Point mutations in a minibinder designed against TssJ

The target is TssJ from Paenalcaligenes, a lipoprotein of the bacterial type VI secretion system.

Target sequence: MKNTAKSRRYVLALFLSASAYCLSGCAATENQLAIPYAIQLVGTADQNLTQQNQAAPLQITVFQLRAADRFEAADYFGLVQQPQQVLGDQLLGHEAVVVEPEQKQWVSSSGDVNARYVGVVAGYRDLNQSQWRLVMPLPEAKKTNIYKFWQFSPKQAEVRVVLTRQGLQLDSSF

Starting binder: SEERLRRLRREFERLFPRYRRLYQRKRRAEAEADEGDEDDRAEIEDLKRRLQVLYGRLYDIMVAIQALEAQQ

In silico complex, binder last:
Amino acid sequence: MKNTAKSRRYVLALFLSASAYCLSGCAATENQLAIPYAIQLVGTADQNLTQQNQAAPLQITVFQLRAADRFEAADYFGLVQQPQQVLGDQLLGHEAVVVEPEQKQWVSSSGDVNARYVGVVAGYRDLNQSQWRLVMPLPEAKKTNIYKFWQFSPKQAEVRVVLTRQGLQLDSSF
Amino acid sequence: SEERLRRLRREFERLFPRYRRLYQRKRRAEAEADEGDEDDRAEIEDLKRRLQVLYGRLYDIMVAIQALEAQQ
């Protein structure tokens, strides 16, 4: 009985210590909130037209950002080839995919407690006639979401980005 | 094909600093432009045209590099 009581005390103490550590970690995470998100990339029949007016694949790079000012100031090649050098400590992560015409593709993240923005960059051949860069503020869990382009599911915040002839376009109508 | 890849990478590195400087000039011009000023708007449009030329050259080099890398 004494050994059993001692074992329950050690198990309870370890559980309370682990719970206290988890609560401290969870409290820090909840205060800065990691927002899981997914972006649906929707290719179109007239995306990224060649000189022969044929749709072409697009390389899409998605950036998880602490701040957006360096992202918005940077050139295309700096963002896609030297993202760490250009963005520095504002870069929390990035991922690239290729979207074929009329293809739909998801890019998702479990999030980062320091993330405040998601950046999207598209490798359009004609930059002057293309919105090749898009930045979206992430919603905040403890505030009313004012960004209509974010749709919420029990699992994650979701947004649709259409790869149009004129560039990246948020689809707020889902 | 290794030699062509090295030449393409060198050409990219030669052009990239010119593109980047011109891009920063355009960004500065946009930030300093007065709304409705025709001279400012014309300057920005000229910078955009020059940037599109450099971007197109760099884009073609990048595609060629990627194609050669895929063959390896």
């Amino acid at each position: 009985m004494k050994n059993t009581a001692k074992s329950r005390r050690y198990v309870l103490a370890l559980f309370l210590s682990a719970s206290a550590y988890c609560l401290s970690g969870c409290a820090a995470t909840e205060n800065q909130l990691a927002i899981p998100y997914a972006i649906q990339l929707v290719g179109t029949a007239d995306q990224n037209l060649t000189q022969q007016n044929q749709a072409a694949p697009l390389q899409i790079t998605v950036f998880q950002l602490r701040a957006a000012d360096r992202f918005e100031a940077a050139d295309y090649f700096g963002l896609v080839q030297q993202p760490q050098q250009v963005l520095g400590d504002q870069l929390l992560g990035h991922e690239a995919v290729v979207v074929e015409p009329e293809q739909k593709q998801w890019v998702s993240s479990s999030g980062d407690v320091n993330a405040r923005y998601v950046g999207v960059v598209a490798g359009y051949r004609d930059l002057n006639q293309s919105q090749w860069r898009l930045v979206m503020p992430l919603p905040e869990a403890k505030k009313t979401n004012i960004y209509k382009f974010w749709q919420f599911s029990p699992k994650q915040a979701e947004v649709r980005v259409v790869l149009t002839r004129q560039g990246l376009q948020l689809d707020s109508s889902f | 094909s290794e030699e062509r890849l090295r030449r393409l990478r060198r050409e990219f590195e030669r052009l990239f600093p010119r593109y980047r400087r011109l891009y920063q000039r355009k960004r500065r011009a946009e930030a300093e432009a007065d709304e409705g000023d025709e001279d400012d708007r014309a300057e920005i449009e000229d910078l955009k045209r020059r940037l599109q030329v450099l971007y197109g050259r760099l884009y073609d080099i990048m595609v060629a590099i990627q194609a050669l890398e895929a063959q390896q």

The site comprises a partly helical stretch from Glu72 to Gln81, a loop from Gly123 to Gln129, and nearby residues including Trp132 and Arg133. The 72-residue binder faces it with two helices. All structures and binding outcomes here are computed predictions, with no experimental measurement behind them.

The first candidate, Tyr55Lys, is predicted to bind far less well than the starting design. In helix 2, Tyr55 packs against target Tyr76, Phe77, Arg125 and Leu127 and hydrogen-bonds to the Tyr124 backbone. The lysine variant has no reliable pose, but a positive charge plausibly suits this largely nonpolar patch beside an arginine poorly.

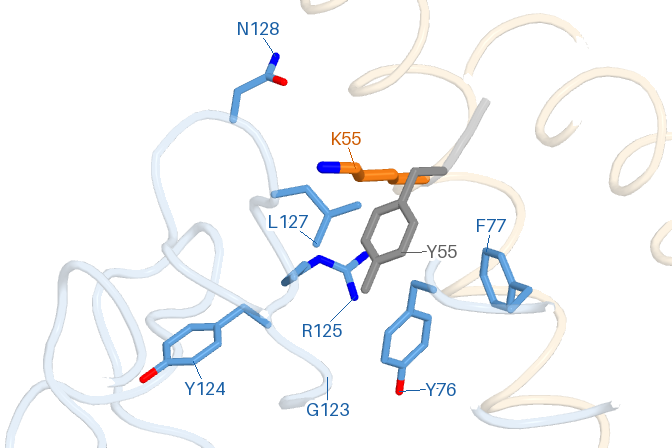
Tyr55Lys, overlaid on the earlier pose near target Tyr76, Phe77, Arg125 and Leu127, with the old side chain gray, the new orange and target residues blue. Here and below, any dashes link polar atoms that lie close in one sampled model; the description keeps to bonds found in a majority of the models.

Gln52Arg appears to lower predicted affinity. Gln52, in helix 2, hydrogen-bonds to the backbone of target Arg125, Leu127 and Asn128 and rests against Asp126. Its amide both donates and accepts hydrogen bonds, which arginine cannot reproduce, although the variant's placement is too uncertain to confirm this explanation.

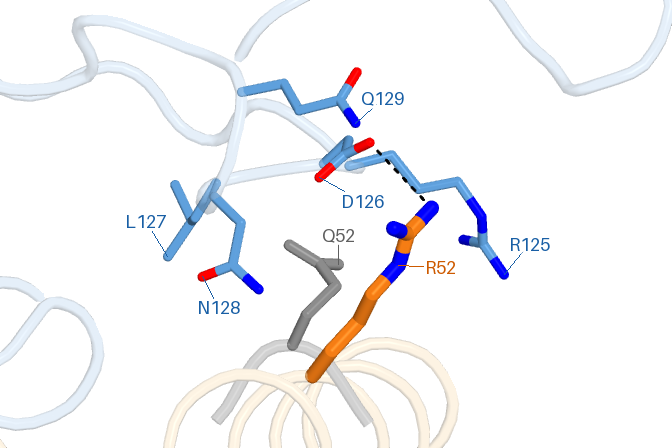
Gln52Arg beside target residues Arg125 to Gln129.

The Tyr19Leu variant is expected to bind much less tightly than the starting design. Tyr19, in helix 1, lies against target Asp75 and Phe77. Leucine lacks both its ring and its hydroxyl, and with no dependable pose the two losses cannot be separated.

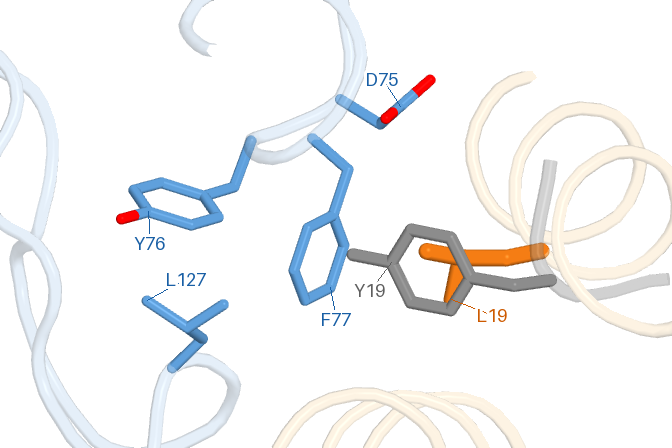
Tyr19Leu with target Asp75, Tyr76, Phe77 and Leu127.

For Tyr23Glu, the computed effect is unfavorable. Tyr23, one turn further along, packs against target Ala74 and Asp75 and hydrogen-bonds to Arg133 and the Ala74 backbone. Glutamate retains only the Asp75 contact, so it probably suffers from both lost bonds and a neighboring negative charge.

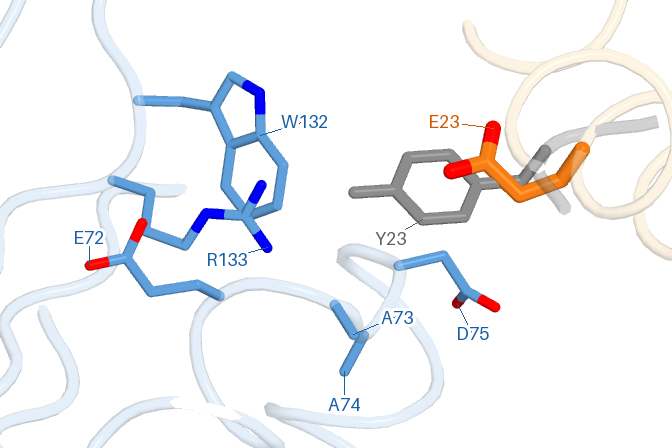
Tyr23Glu with target Ala74, Asp75, Trp132 and Arg133.

Computationally, the binder carrying Gly56Asp binds better than the starting design. Gly56, in helix 2, has no stable target contact, whereas aspartate forms a salt bridge with target Arg125. Binder Gln52 also gains a hydrogen bond to target Asn128 as the Lys48 backbone loses one. Charge pairing is a likely contributor, and replacing glycine may steady the helix. Gly56Asp is carried forward.

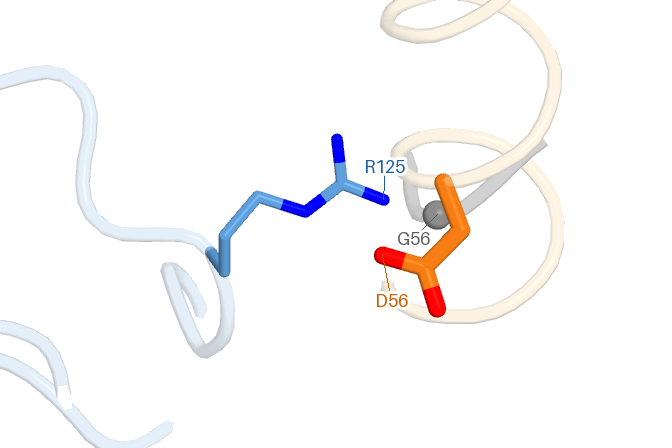
Gly56Asp beside target Arg125.

Leu22Ala seems to leave predicted affinity below that of the best design so far. Neither side chain at this helix 1 position contacts the target consistently. Binder Tyr23 gains a hydrogen bond to the target Ala73 backbone, while Tyr55 loses its packing against Arg125. Leucine may therefore support the interface indirectly.

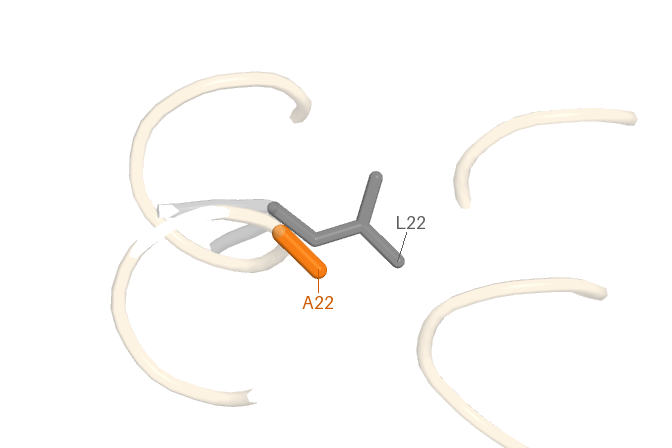
Leu22Ala, with no target residue near enough to be drawn.

The Leu51Arg variant is modelled as a much weaker binder. Leu51, in helix 2, only grazes target Asn128, and the variant cannot be placed reliably. The contacts do not explain so large a loss, though a long, charged side chain could disturb the binder's own packing.

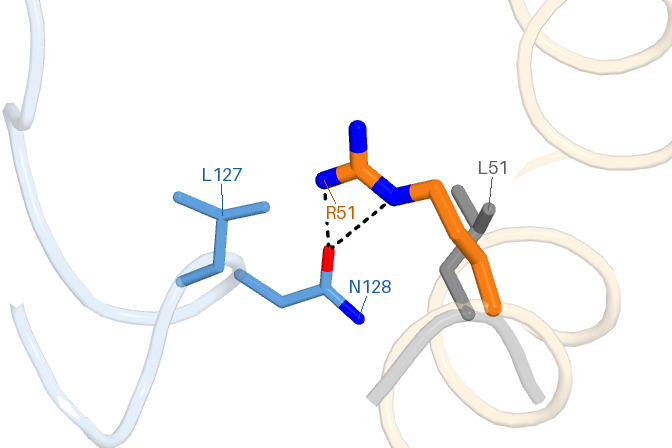
Leu51Arg near target Leu127 and Asn128.

The predicted effect of Lys26Phe is unfavorable. Lys26, in helix 1, brushes target Asn128, and phenylalanine finds no lasting partner. Binder Gln52 gains packing against Asn128, while Arg27 loses it against Ala73. These small shifts leave the cause unclear.

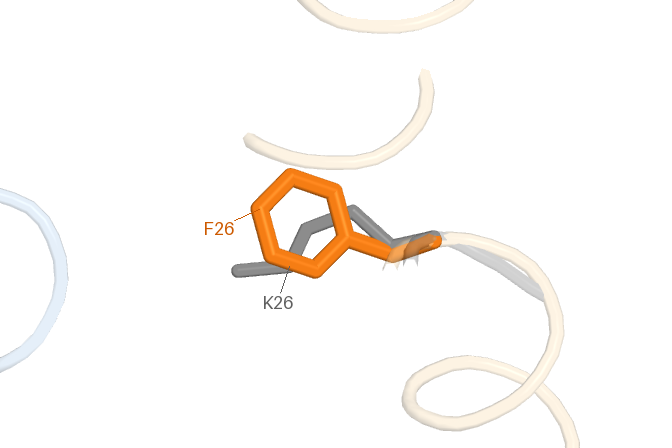
Lys26Phe, with the old binder overlaid on the new pose and no target residue near enough to be drawn.

In the calculations, the binder carrying Tyr55Gln binds comparably to the best design so far. Glutamine keeps the contacts with target Phe77 and Leu127, gives up packing against Tyr76 and Arg125, and moves its backbone hydrogen bond from Tyr124 to Arg125. Binder Tyr23 and Lys48 gain contacts, while Gln52 loses two hydrogen bonds and Asp56 its salt bridge. A neutral side chain that both packs and hydrogen-bonds can apparently stand in for the ring, but Tyr55 is retained.

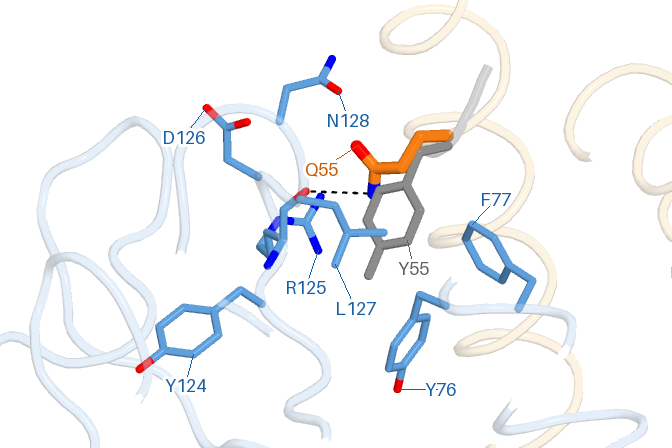
Tyr55Gln with target Tyr76, Phe77, Tyr124, Arg125 and Leu127.

Gln52Phe leaves predicted affinity far lower, with no trustworthy pose. Phenylalanine cannot make any of the glutamine's hydrogen bonds to target Arg125, Leu127 and Asn128, and its ring would presumably cover polar backbone groups without satisfying them.

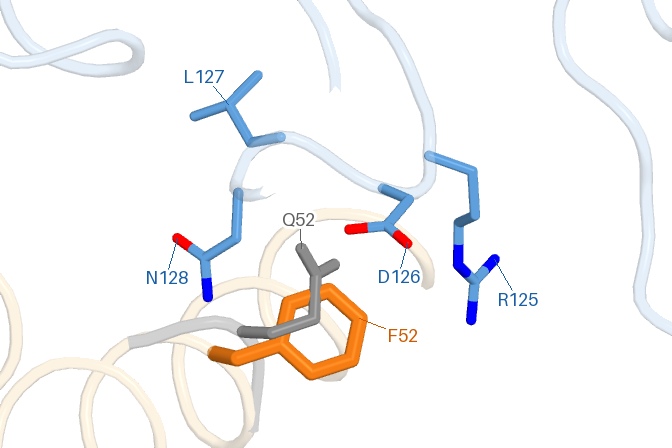
Gln52Phe beside target residues Arg125 to Asn128.

The Tyr55Trp variant is expected to bind far less tightly than the best design so far, and its pose is also unresolved. Since tyrosine and glutamine are both accommodated, the larger indole may simply not fit between target Phe77 and the loop bearing Leu127.

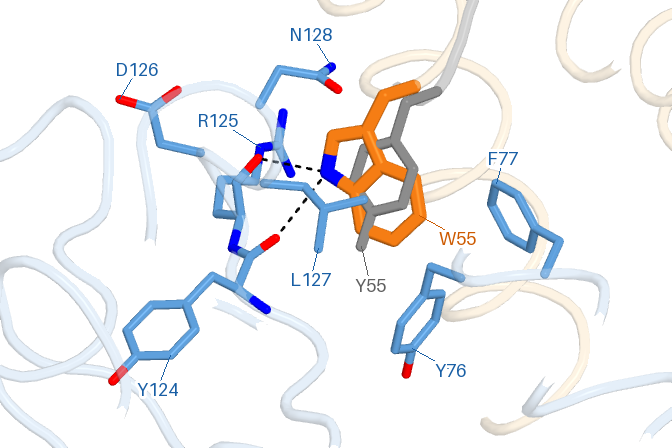
Tyr55Trp with target Tyr76, Phe77, Tyr124, Arg125 and Leu127.

For Asp56Met, the computed effect is strongly unfavorable. Methionine packs against target Arg125 in place of the salt bridge. Binder Asp60 loses its own bridge to that arginine, and Gln52 loses its hydrogen bonds to Asn128, although the Lys48 backbone regains one. Nonpolar contact seems a poor substitute for these polar interactions.

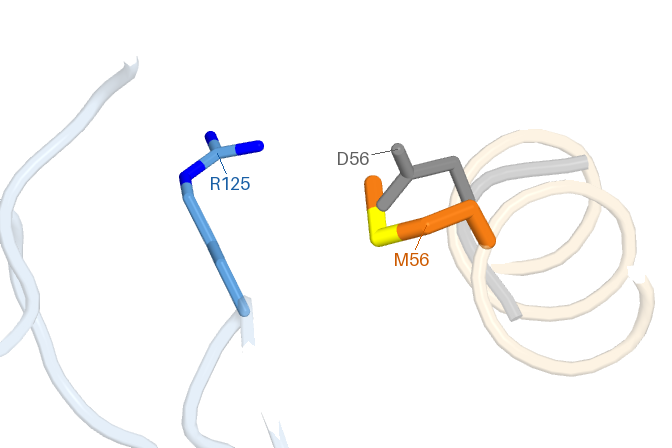
Asp56Met beside target Arg125.

Computationally, Gln52Arg, now in the Asp56 background, compares unfavorably with the best design so far. This time a pose is obtained, in which arginine merely skims target Asp126 and Asn128 and makes none of the glutamine's hydrogen bonds. Binder Tyr55 also loses contact with Arg125, and new hydrogen bonds from Lys48 and Tyr59 apparently do not compensate.

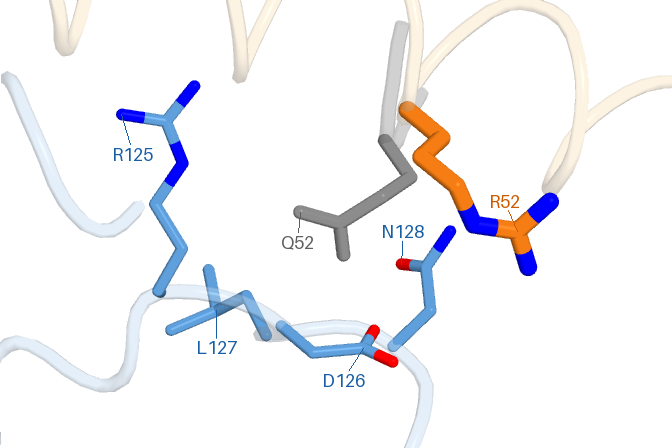
Gln52Arg in the Asp56 background, beside target residues Arg125 to Asn128.

Asp56Ser appears to reduce predicted affinity. The short, neutral serine hardly reaches target Arg125. A hydrogen bond to target Asn128 passes from binder Gln52 to the Lys48 backbone, and Arg27 loses contact with Ala73. Aspartate thus outperforms glycine, methionine and serine, suggesting that its charge matters.

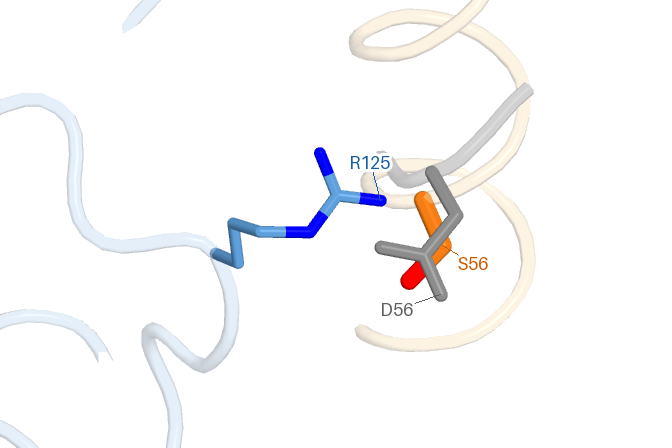
Asp56Ser beside target Arg125.

The Gln24Tyr variant is predicted to bind more tightly than the best design so far. Gln24, in helix 1, lightly touches target Ala73, and tyrosine extends this faint contact to Ala74 and Asp75. Binder Tyr23 gains a hydrogen bond to the Ala73 backbone and Tyr59 packs against Gly123, while the Asp56 salt bridge disappears. The benefit may be indirect, as the new ring's contacts hardly explain it. Gln24Tyr is carried forward.

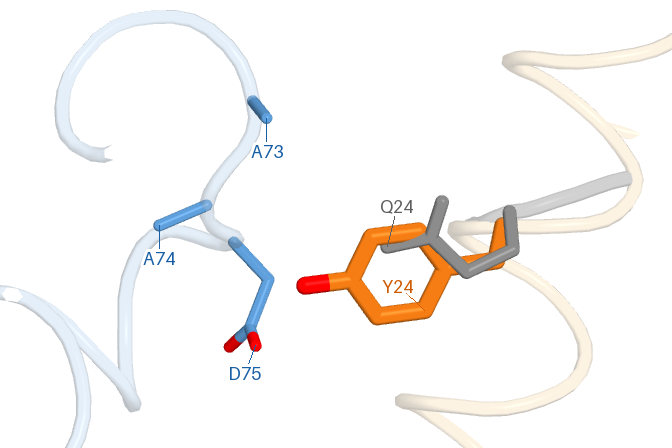
Gln24Tyr with target Ala73, Ala74 and Asp75.

The modelled effect of Tyr19Phe is strongly unfavorable. Phenylalanine keeps the packing against target Asp75 and Phe77 and adds Leu127. Binder Lys48, Tyr59 and Met62 gain contacts, but Gln52 loses its Asp126 packing and one hydrogen bond to Asn128. Leucine and phenylalanine both lack the hydroxyl, which points to a role for that group, although no hydrogen bond from it to the target is seen.

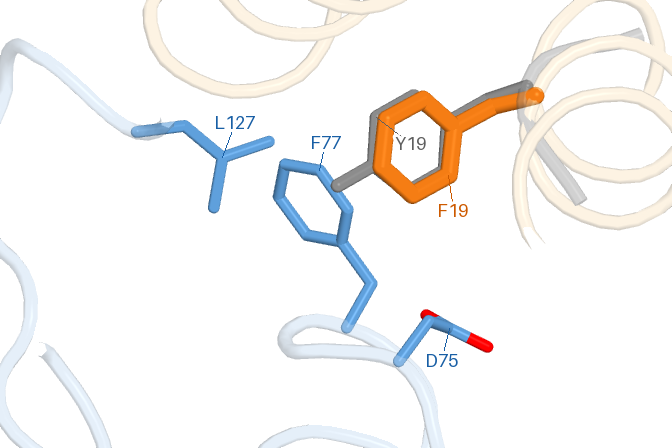
Tyr19Phe with target Asp75, Phe77 and Leu127.

In the calculations, the binder carrying Phe16Tyr compares favorably with the best design so far. This helix 1 ring still packs against target Asp75 and Phe77, and now hydrogen-bonds to Asp75 and the Gly78 backbone, probably the source of the gain. Elsewhere, binder Glu45 bonds to target Gln129, Tyr59 shifts from Gly123 and Arg125 to Tyr76, and Asp60 loses its salt bridge. Phe16Tyr is carried forward.

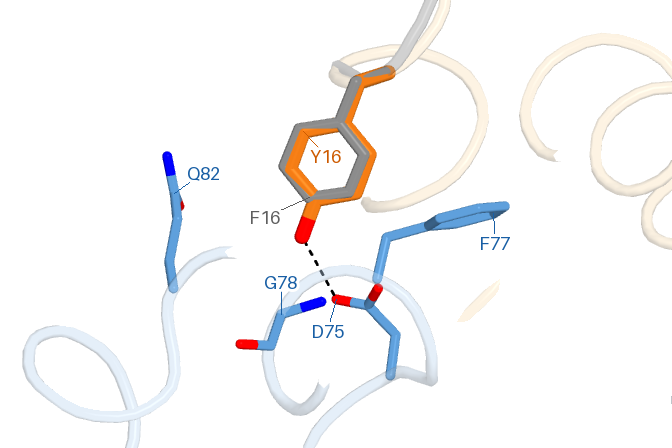
Phe16Tyr with target Asp75, Phe77, Gly78 and Gln82.

Tyr59Asn seems to leave predicted affinity about where it was. In helix 2, Tyr59 packs against target Tyr76 and Phe77, whereas asparagine touches only Phe77. Binder Lys48 also loses its packing against Asn128. A large ring appears dispensable here, but the mutation is not adopted.

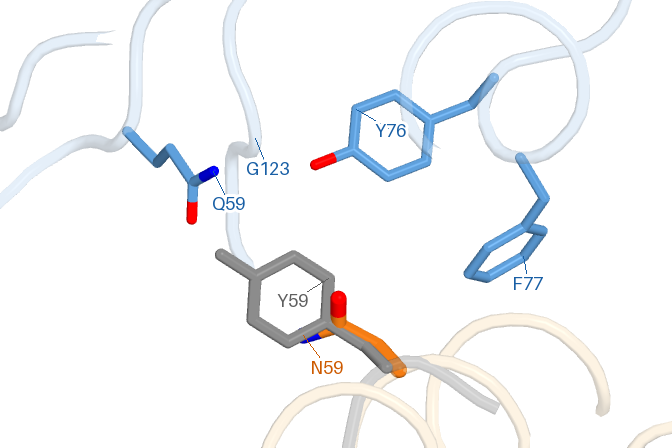
Binder mutation Tyr59Asn with target Gln59, Tyr76, Phe77 and Gly123.

The best design overall is Phe16Tyr/Gln24Tyr/Gly56Asp. It is predicted to bind far better than the starting design, and its interface is modelled with confidence.

Final binder: SEERLRRLRREFERLYPRYRRLYYRKRRAEAEADEGDEDDRAEIEDLKRRLQVLYDRLYDIMVAIQALEAQQ

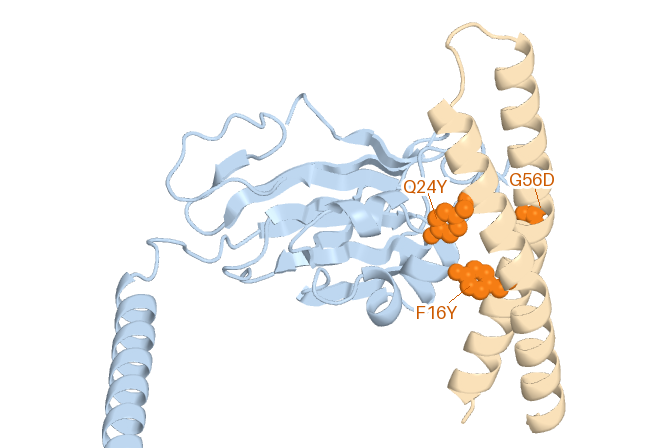
The final complex, with the target pale blue, the binder pale orange and the mutated side chains as orange spheres.

The predictions favor a binder that surrounds target Phe77 with aromatic and nonpolar side chains, here Phe12, Tyr16, Tyr19, Tyr55, Leu58, Tyr59 and Met62, and adds hydrogen bonds on either side. Along helix 1, tyrosine is preferred at binder positions 16, 19 and 23, all facing target Asp75, and at the more peripheral position 24. Along helix 2, position 52 calls for glutamine to engage the backbone of the target's Arg125 to Asn128 loop. Position 56 favors aspartate near that arginine, although the salt bridge is absent from the final model. Position 55 accepts tyrosine or glutamine, and position 59 tyrosine or asparagine.

The predictions argue against lysine or tryptophan at binder position 55, arginine or phenylalanine at 52, methionine or serine at 56, glutamate at 23 and loss of the hydroxyl at 19. They also favor keeping Leu22, Lys26 and Leu51, where the tested replacements weaken computed binding despite little direct contact with the target.